A glutamine on a helix, with hydrophobic side chains a turn away on either side, marks the site studied here on UPF0342 protein SP_1372. The binder is a nanobody. All structures and binding outcomes below are computed, not measured.

Target sequence: MSNIYDSANELSRGLRGLPEYKAVKAAKDAIAADAEASKIFTDYLAFQEEIQKLAQTGQMPDASFQAKMEGFGKQIQGNSLLSEFFTKQQQLAIYLSDIEKIVFEPVSELLK

Starting nanobody: QVQLVESGGGMVQPGGSLRLSCAASGFESTDDWGSWVRRAPGKGPEWVSSIMMLTASGLYADSVKGRFTISRDNAKNTLYLQMNSLKPEDTALYYCAKKTSSIVFRGRDWGQGTQVTVSS

Backbone model:
Amino acid sequence: MSNIYDSANELSRGLRGLPEYKAVKAAKDAIAADAEASKIFTDYLAFQEEIQKLAQTGQMPDASFQAKMEGFGKQIQGNSLLSEFFTKQQQLAIYLSDIEKIVFEPVSELLK
Amino acid sequence: QVQLVESGGGMVQPGGSLRLSCAASGFESTDDWGSWVRRAPGKGPEWVSSIMMLTASGLYADSVKGRFTISRDNAKNTLYLQMNSLKPEDTALYYCAKKTSSIVFRGRDWGQGTQVTVSS
């Protein structure tokens, strides 16, 4: 009987083989090769950290913060490399949701 | 425990319209995406559309682009999908989901879905 870590590693290898995983990886590589898309992506990731800090303090975003959020949405929607990445990420996230449900079903049974 | 309740499905003829709603309890007001996913009979899940919850910026699968419009009402914690020019291939069980930003990969919770049937 294999141990649980062997099973987890096997799952990890399977995820790397998914067409959806490969599509996200290719889209990320395309962003990395494009200066404009890379800049927007890097700034977006930094902004995500700002959002997490704000959420930790319980503070409400002000109008300038909300305008910055809206700006990133428009930048992502207007850049084909970024749009492709987030589109492919959504498709991969569906598989991750299905796998999470399968993996954690035994724990959910204990909480009923 | 997050609960997602989809509604608005039904039977329509090709070319018809439907508006799906997804009411959610326990959703956080975050910077994540709201999504619609469908499962056609005998097929796996297909991503349909997502909306960036904070900006109302939407993304669409090529198969629905120009026909479907995703929207949200954050005050009501509700996600919508307006479906126009429906085709038989749109027949599926439609689910909503809200992707959390949790680092532990808590996936989206799926509701029971709402059936959309497009047939002449």
């Amino acid at each position: 009987m294999s141990n649980i870590y062997d099973s987890a590693n096997e799952l990890s290898r399977g995820l790397r083989g998914l067409p959806e995983y490969k599509a996200v990886k290719a889209a990320k590589d395309a962003i990395a090769a494009d200066a404009e898309a890379s800049k927007i992506f890097t700034d977006y990731l930094a902004f995500q950290e700002e959002i997490q800090k704000l959420a930790q303090t319980g503070q409400m975003p002000d109008a300038s913060f909300q305008a910055k959020m809206e700006g990133f949405g428009k930048q992502i929607q207007g850049n084909s490399l970024l749009s492709e990445f987030f589109t492919k990420q959504q498709q991969l996230a569906i598989y991750l949701s299905d796998i999470e449900k399968i993996v954690f079903e035994p724990v959910s049974e204990l909480l009923k | 425990q997050v609960q997602l309740v989809e509604s608005g499905g039904g039977m329509v003829q090709p070319g018809g319209s439907l508006r799906l709603s997804c009411a959610a309890s326990g959703f956080e007001s975050t910077d994540d995406w709201g999504s619609w996913v469908r499962r056609a009979p005998g097929k796996g899940p297909e991503w349909v559309s997502s909306i960036m919850m904070l900006t109302a910026s939407g993304l669409y699968a090529d198969s629905v682009k120009g026909r479907f419009t995703i929207s949200r009402d954050n005050a009501k914690n509700t996600l919508y999908l307006q479906m126009n020019s429906l085709k038989p291939e749109d027949t599926a069980l439609y689910y909503c989901a809200k992707k959390t930003s949790s680092i532990v990969f808590r996936g989206r919770d799926w509701g029971q879905g709402t059936q959309v049937t497009v047939s002449s």

Numbering is sequential along each chain, not by an antibody scheme. That glutamine, target Gln90, initially hydrogen-bonds to binder Ser35, Ser50 and Arg108, in the CDR1, CDR2 and CDR3 regions respectively, while the nanobody framework covers target Ile94. Each step edits the best design so far.

Problem: Imagine a binder differing only by Ser57→Ile in CDR2 and Arg106→Gly and Arg108→Gly in CDR3. How does its affinity compare?

Solution: Predicted affinity is comparable, so the starting design stays. Ile57 lies against target Gly73 and Gln77 as serine does, and position 106 remains marginal. Arg108's hydrogen bond to target Gln90 disappears without evident net cost.

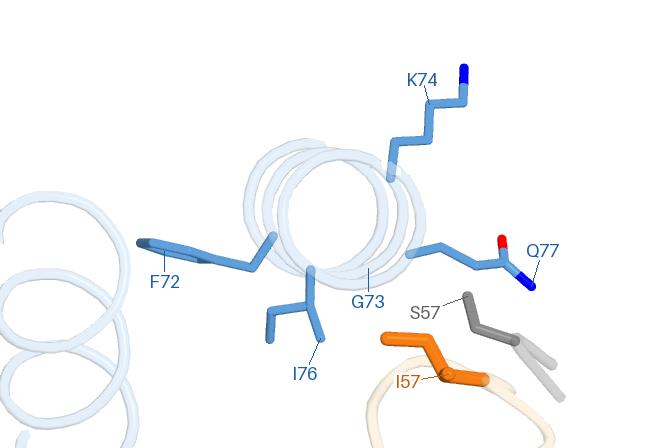
Ser57→Ile beside target Gly73 and Gln77, with the old side chain gray, the new one orange and target residues blue. These views use one predicted model apiece and draw its polar contacts as dashes; the text counts only contacts that most of the models share.

Problem: Is the CDR3 variant Gly107→Tyr a stronger or weaker candidate?

Solution: Stronger, the prediction suggests, and it is kept. Glycine offers only a backbone hydrogen bond to target Glu100. Tyrosine covers target Ala93 and Ile94, bonds to Ser97 through its backbone, and hydrogen-bonds to Gln90, which releases binder Ser50 and Arg108. A ring with a polar tip seems to suit this mixed surface.

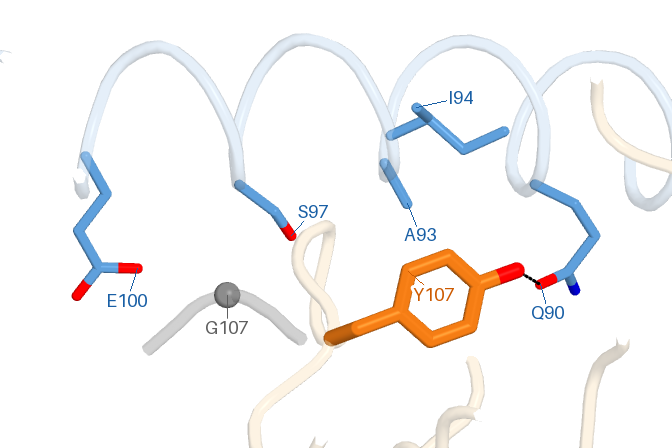
Gly107→Tyr with target Gln90, Ala93, Ile94 and Ser97.

Problem: Are Ser57→Asn in CDR2 and Ser101→Gly and Ser102→Thr in CDR3 worth keeping?

Solution: No, predicted binding declines. Ser102 hydrogen-bonds to target Tyr44 and Gln89, whereas threonine merely grazes Gln48. That loss may outweigh Asn57's new bond to target Gln77. Position 101 has no stable contact either way.

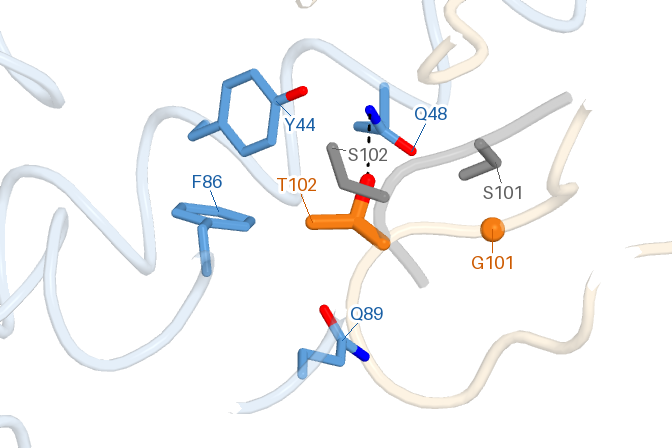
Ser102→Thr and Ser101→Gly near target Tyr44, Gln48 and Gln89.

Problem: With Arg106→Lys and Tyr107→Trp in CDR3, is binding weaker or stronger?

Solution: Weaker, by prediction, so both are dropped. Lysine preserves the salt bridge to target Glu100. Tryptophan still covers target Ala93 and Ile94 but lacks tyrosine's hydrogen bond to Gln90, suggesting that aromatic bulk alone is insufficient.

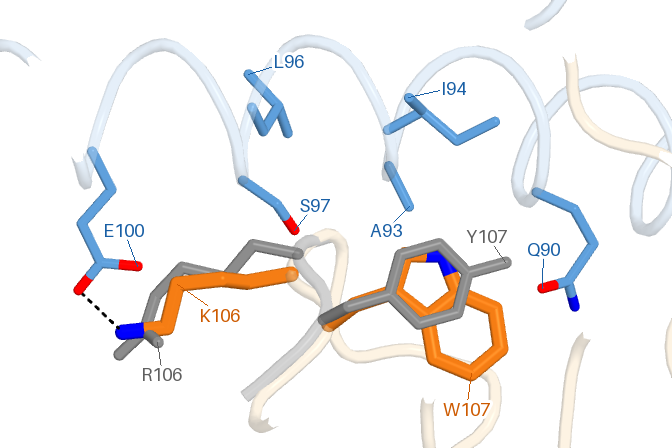
Tyr107→Trp and Arg106→Lys with target Gln90, Ile94 and Glu100.

Problem: Imagine Trp33→Leu in CDR1, Ser50→Thr in CDR2 and Tyr107→Leu in CDR3 together. How does affinity compare?

Solution: Predicted affinity is far lower, and the edits are discarded. The original residues engage target Phe86, Gln90, Ala93, Ile94 and Ser97. The variant cannot be placed reliably on the target, so its contacts are unknown; removing both aromatic side chains is a plausible cause.

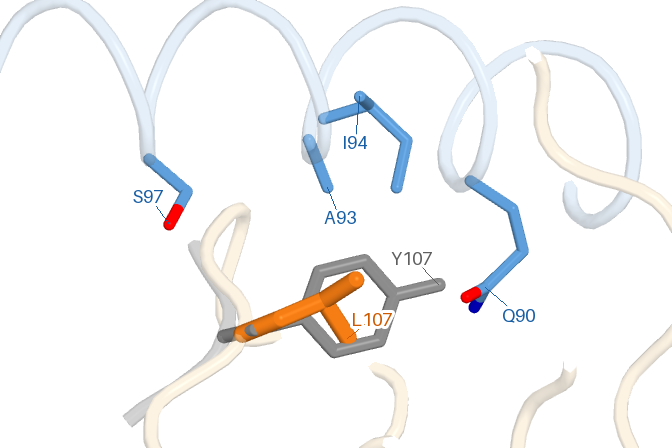
Tyr107→Leu with target Gln90, Ala93, Ile94 and Ser97.

Problem: Does Arg106→Pro in CDR3 make a stronger or weaker candidate?

Solution: Neither; it is modelled as equivalent, and arginine stays. Proline rests on target Leu96 and Ser97 and gives up the salt bridge to Glu100. Binder Arg108 takes over that bridge, perhaps compensating.

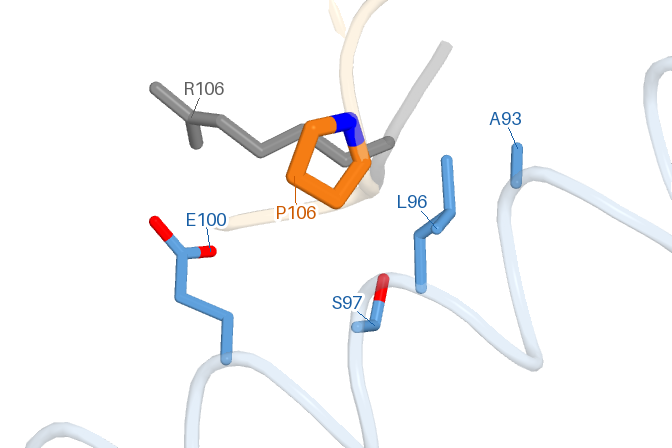
Arg106→Pro beside target Leu96, Ser97 and Glu100.

Problem: Is Leu54→Phe in CDR2 worth adopting?

Solution: Yes, predicted binding improves, and it is carried forward. Leucine reaches only target Met69, while phenylalanine also meets Met60, Pro61 and Gln66. The broader ring probably covers more of this largely nonpolar patch.

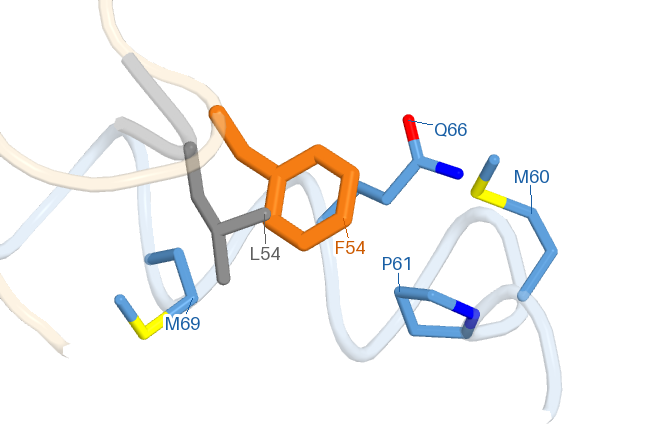
Leu54→Phe with target Met60, Pro61, Gln66 and Met69.

Problem: Do Asp32→His in CDR1 and Met53→Ala and Thr55→Leu in CDR2 weaken or strengthen binding?

Solution: Probably neither; the prediction is roughly equal, and none is kept. His32 trades hydrogen bonds to target Tyr44 and Gln48 for contact with Ile51 and Met69. Leu55 settles more fully against target Glu70 and Gly73, while position 53 stays peripheral. Gains and losses may cancel.

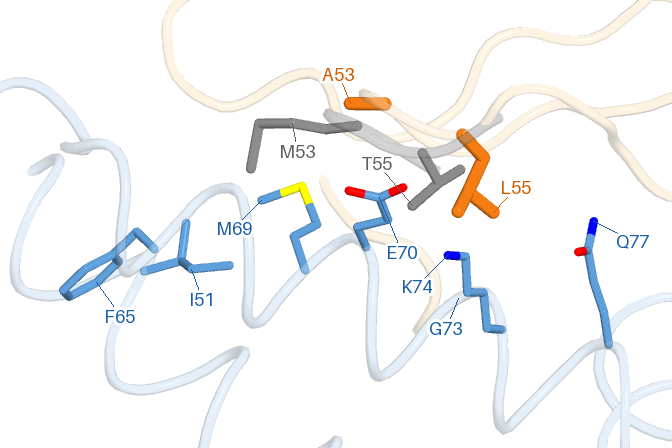
Thr55→Leu and Met53→Ala near target Met69, Glu70 and Gly73.

Problem: Suppose CDR3 carries Ser101→Thr, Arg106→Tyr and Tyr107→Thr. What happens to affinity?

Solution: It is predicted to fall, so the best design so far stands. Thr107 retains the backbone bond to target Ser97 but loses tyrosine's hold on Gln90, Ala93 and Ile94. Ser101's hydrogen bond to target Gln48 and Arg106's salt bridge also vanish, so no single edit can be blamed.

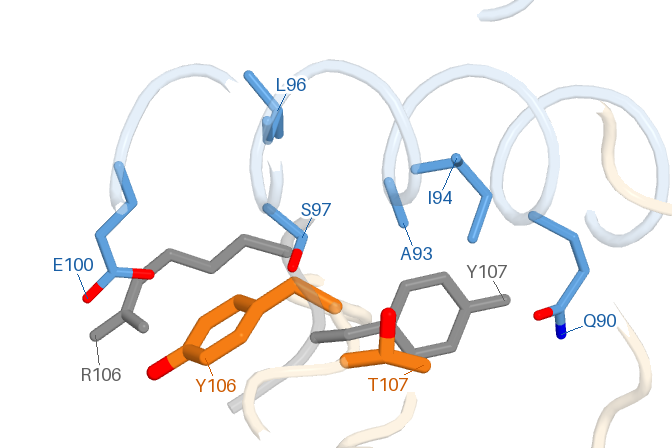
Arg106→Tyr and Tyr107→Thr with target Gln90, Ser97 and Glu100.

Problem: Do Phe54→Leu in CDR2 and Ser102→Phe in CDR3 give a stronger or weaker candidate?

Solution: Weaker, as modelled, and neither is retained. Binder Leu54 retreats to target Met69 alone, undoing an earlier gain. Phe102 finds target Phe85 and Phe86 but forfeits serine's hydrogen bonds to Tyr44 and Gln48; its own effect is unresolved.

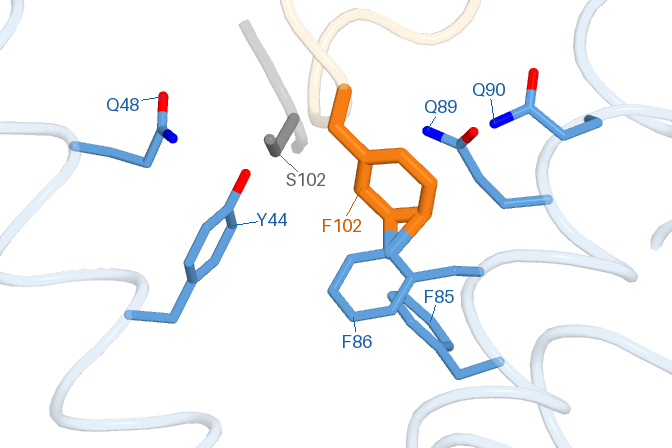
Ser102→Phe among target Tyr44, Gln48, Phe85 and Phe86.

Problem: Is Phe54→Ile in CDR2 worth keeping?

Solution: No, computed binding declines. Like leucine, isoleucine touches target Met69 but misses Met60, Pro61 and Gln66. Hydrophobicity apparently needs to come with the ring's reach here.

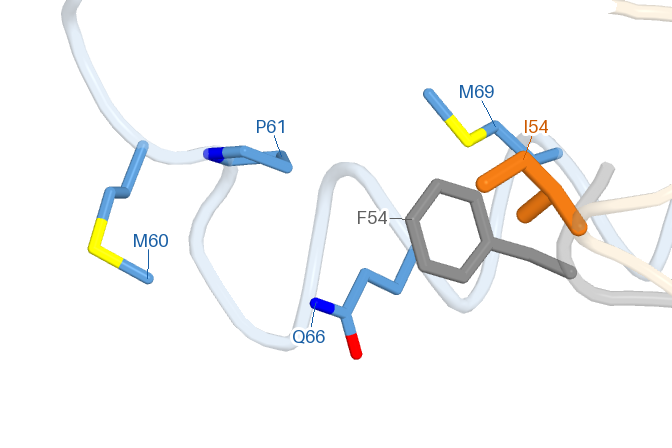
Phe54→Ile with target Met60, Pro61, Gln66 and Met69.

Problem: With Met52→Tyr and Met53→Pro in CDR2 and Arg106→Gly in CDR3, is binding weaker or stronger?

Solution: Stronger, by prediction, and all three are kept. Tyr52 preserves methionine's contact with target Tyr44, exchanges Phe72 for Met69 and Gly73, and hydrogen-bonds to Gln48. Pro53 sits against target Met69, which methionine only brushes, and may stiffen the loop. Together these seem to outweigh the salt bridge lost with Arg106.

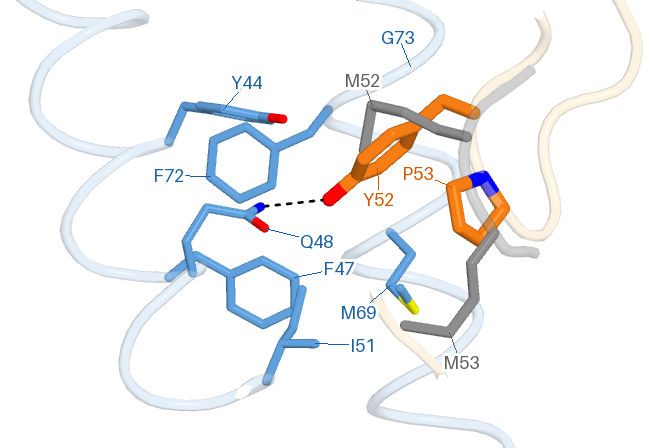
Met52→Tyr and Met53→Pro with target Tyr44, Gln48, Met69 and Gly73.

Problem: Imagine Thr30→Ser and Trp33→Phe in CDR1, with Ile103→Pro in CDR3. How does affinity compare?

Solution: Expected affinity is far lower, so the edits are dropped. Pro103 preserves isoleucine's contacts with target Phe85 and Gln89. However, Phe33 loses tryptophan's close fit against target Ile76 and Phe86, Ser30 leaves target Pro61, and binder Tyr52 disengages from target Tyr44 and Gln48. The smaller CDR1 side chains may be responsible, though neither is tested alone.

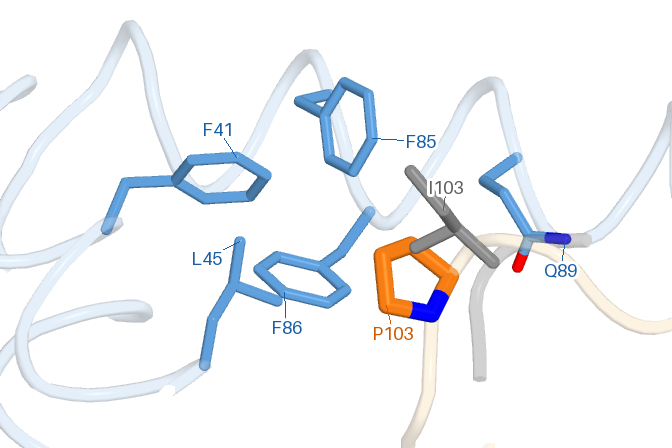
Ile103→Pro near target Leu45, Phe85 and Gln89.

Problem: Do Phe27→His and Asp31→Leu in CDR1 make a stronger or weaker candidate?

Solution: Stronger, the prediction indicates, and both are carried forward. Phe27 only skims target Ala55, whereas histidine bonds to the target's Gly58 backbone and touches Met60. Leu31 extends aspartate's contact with target Ile51 to target Leu54, Ala55, Pro61 and Met69, a nonpolar patch that presumably prefers hydrocarbon to charge.

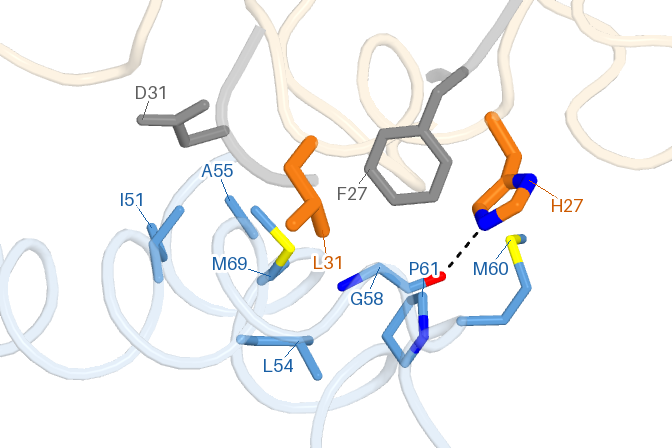
Asp31→Leu and Phe27→His with target Ile51, Ala55, Gly58 and Met60.

Problem: Are Leu31→Val in CDR1 and Tyr107→Asn in CDR3 worth adopting?

Solution: No, predicted binding declines sharply. The shorter valine misses target Leu54 and Ala55. Asparagine surrenders tyrosine's contacts with target Gln90, Ala93, Ile94 and Ser97, and scarcely reaches Glu100. Loosening separate patches at once may explain the size of the drop.

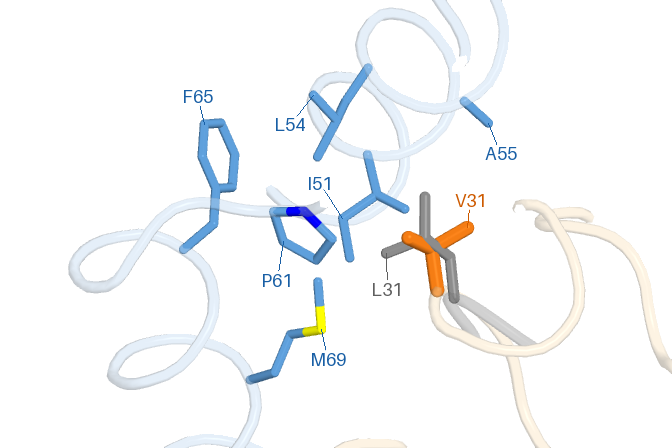
Leu31→Val beside target Ile51, Leu54, Ala55 and Pro61.

Problem: Does Thr55→Leu alone, in CDR2, weaken or strengthen binding?

Solution: Probably neither; modelled binding is roughly equal, and threonine stays. Both side chains lie against target Glu70 and Gly73. Leucine adds target Gln77, but contacts elsewhere with target Met60, Ile76 and Ser83 slip away, possibly offsetting it.

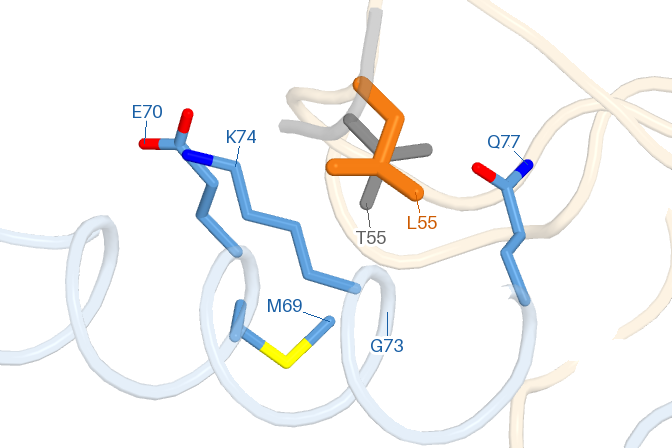
Thr55→Leu with target Glu70, Gly73 and Gln77.

The overall best design carries Phe27→His, Asp31→Leu, Met52→Tyr, Met53→Pro, Leu54→Phe, Arg106→Gly and Gly107→Tyr. It is predicted to bind far better than the start, with a confidently modelled interface.

Final sequence: QVQLVESGGGMVQPGGSLRLSCAASGHESTLDWGSWVRRAPGKGPEWVSSIYPFTASGLYADSVKGRFTISRDNAKNTLYLQMNSLKPEDTALYYCAKKTSSIVFGYRDWGQGTQVTVSS

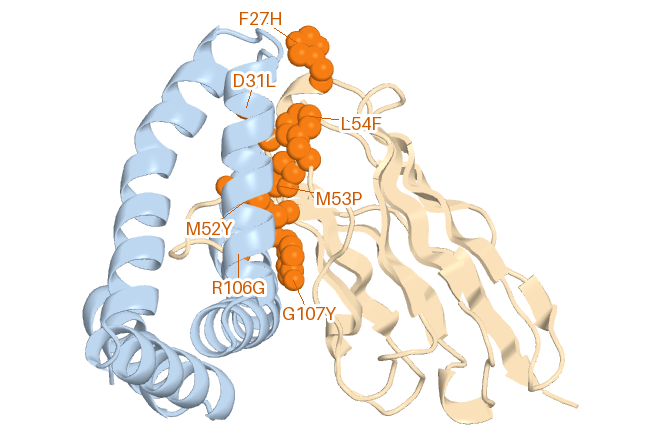
The final complex, with the target pale blue, the binder pale orange and side chains that differ from the start as orange spheres.

Against this target, the predictions most clearly favor tyrosine at binder position 107, covering target Ala93 and Ile94 while bonding to Gln90, and phenylalanine at binder position 54, spanning target Pro61, Gln66 and Met69. Each is supported by an edit made alone. Grouped edits also favor leucine at 31 for the nonpolar patch around target Ile51, a hydrogen-bonding histidine at 27, and Tyr52 with Pro53 against target Met69.

The predictions further favor preserving the binder's large Trp33 and small, polar Ser102, although that evidence also comes from combined edits. Binder positions 55 and 106 are more tolerant, and the salt bridge to target Glu100 appears dispensable. What they disfavor is an aliphatic side chain in place of binder Phe54, and every tested combination that replaces Tyr107 or shrinks Trp33 or Leu31.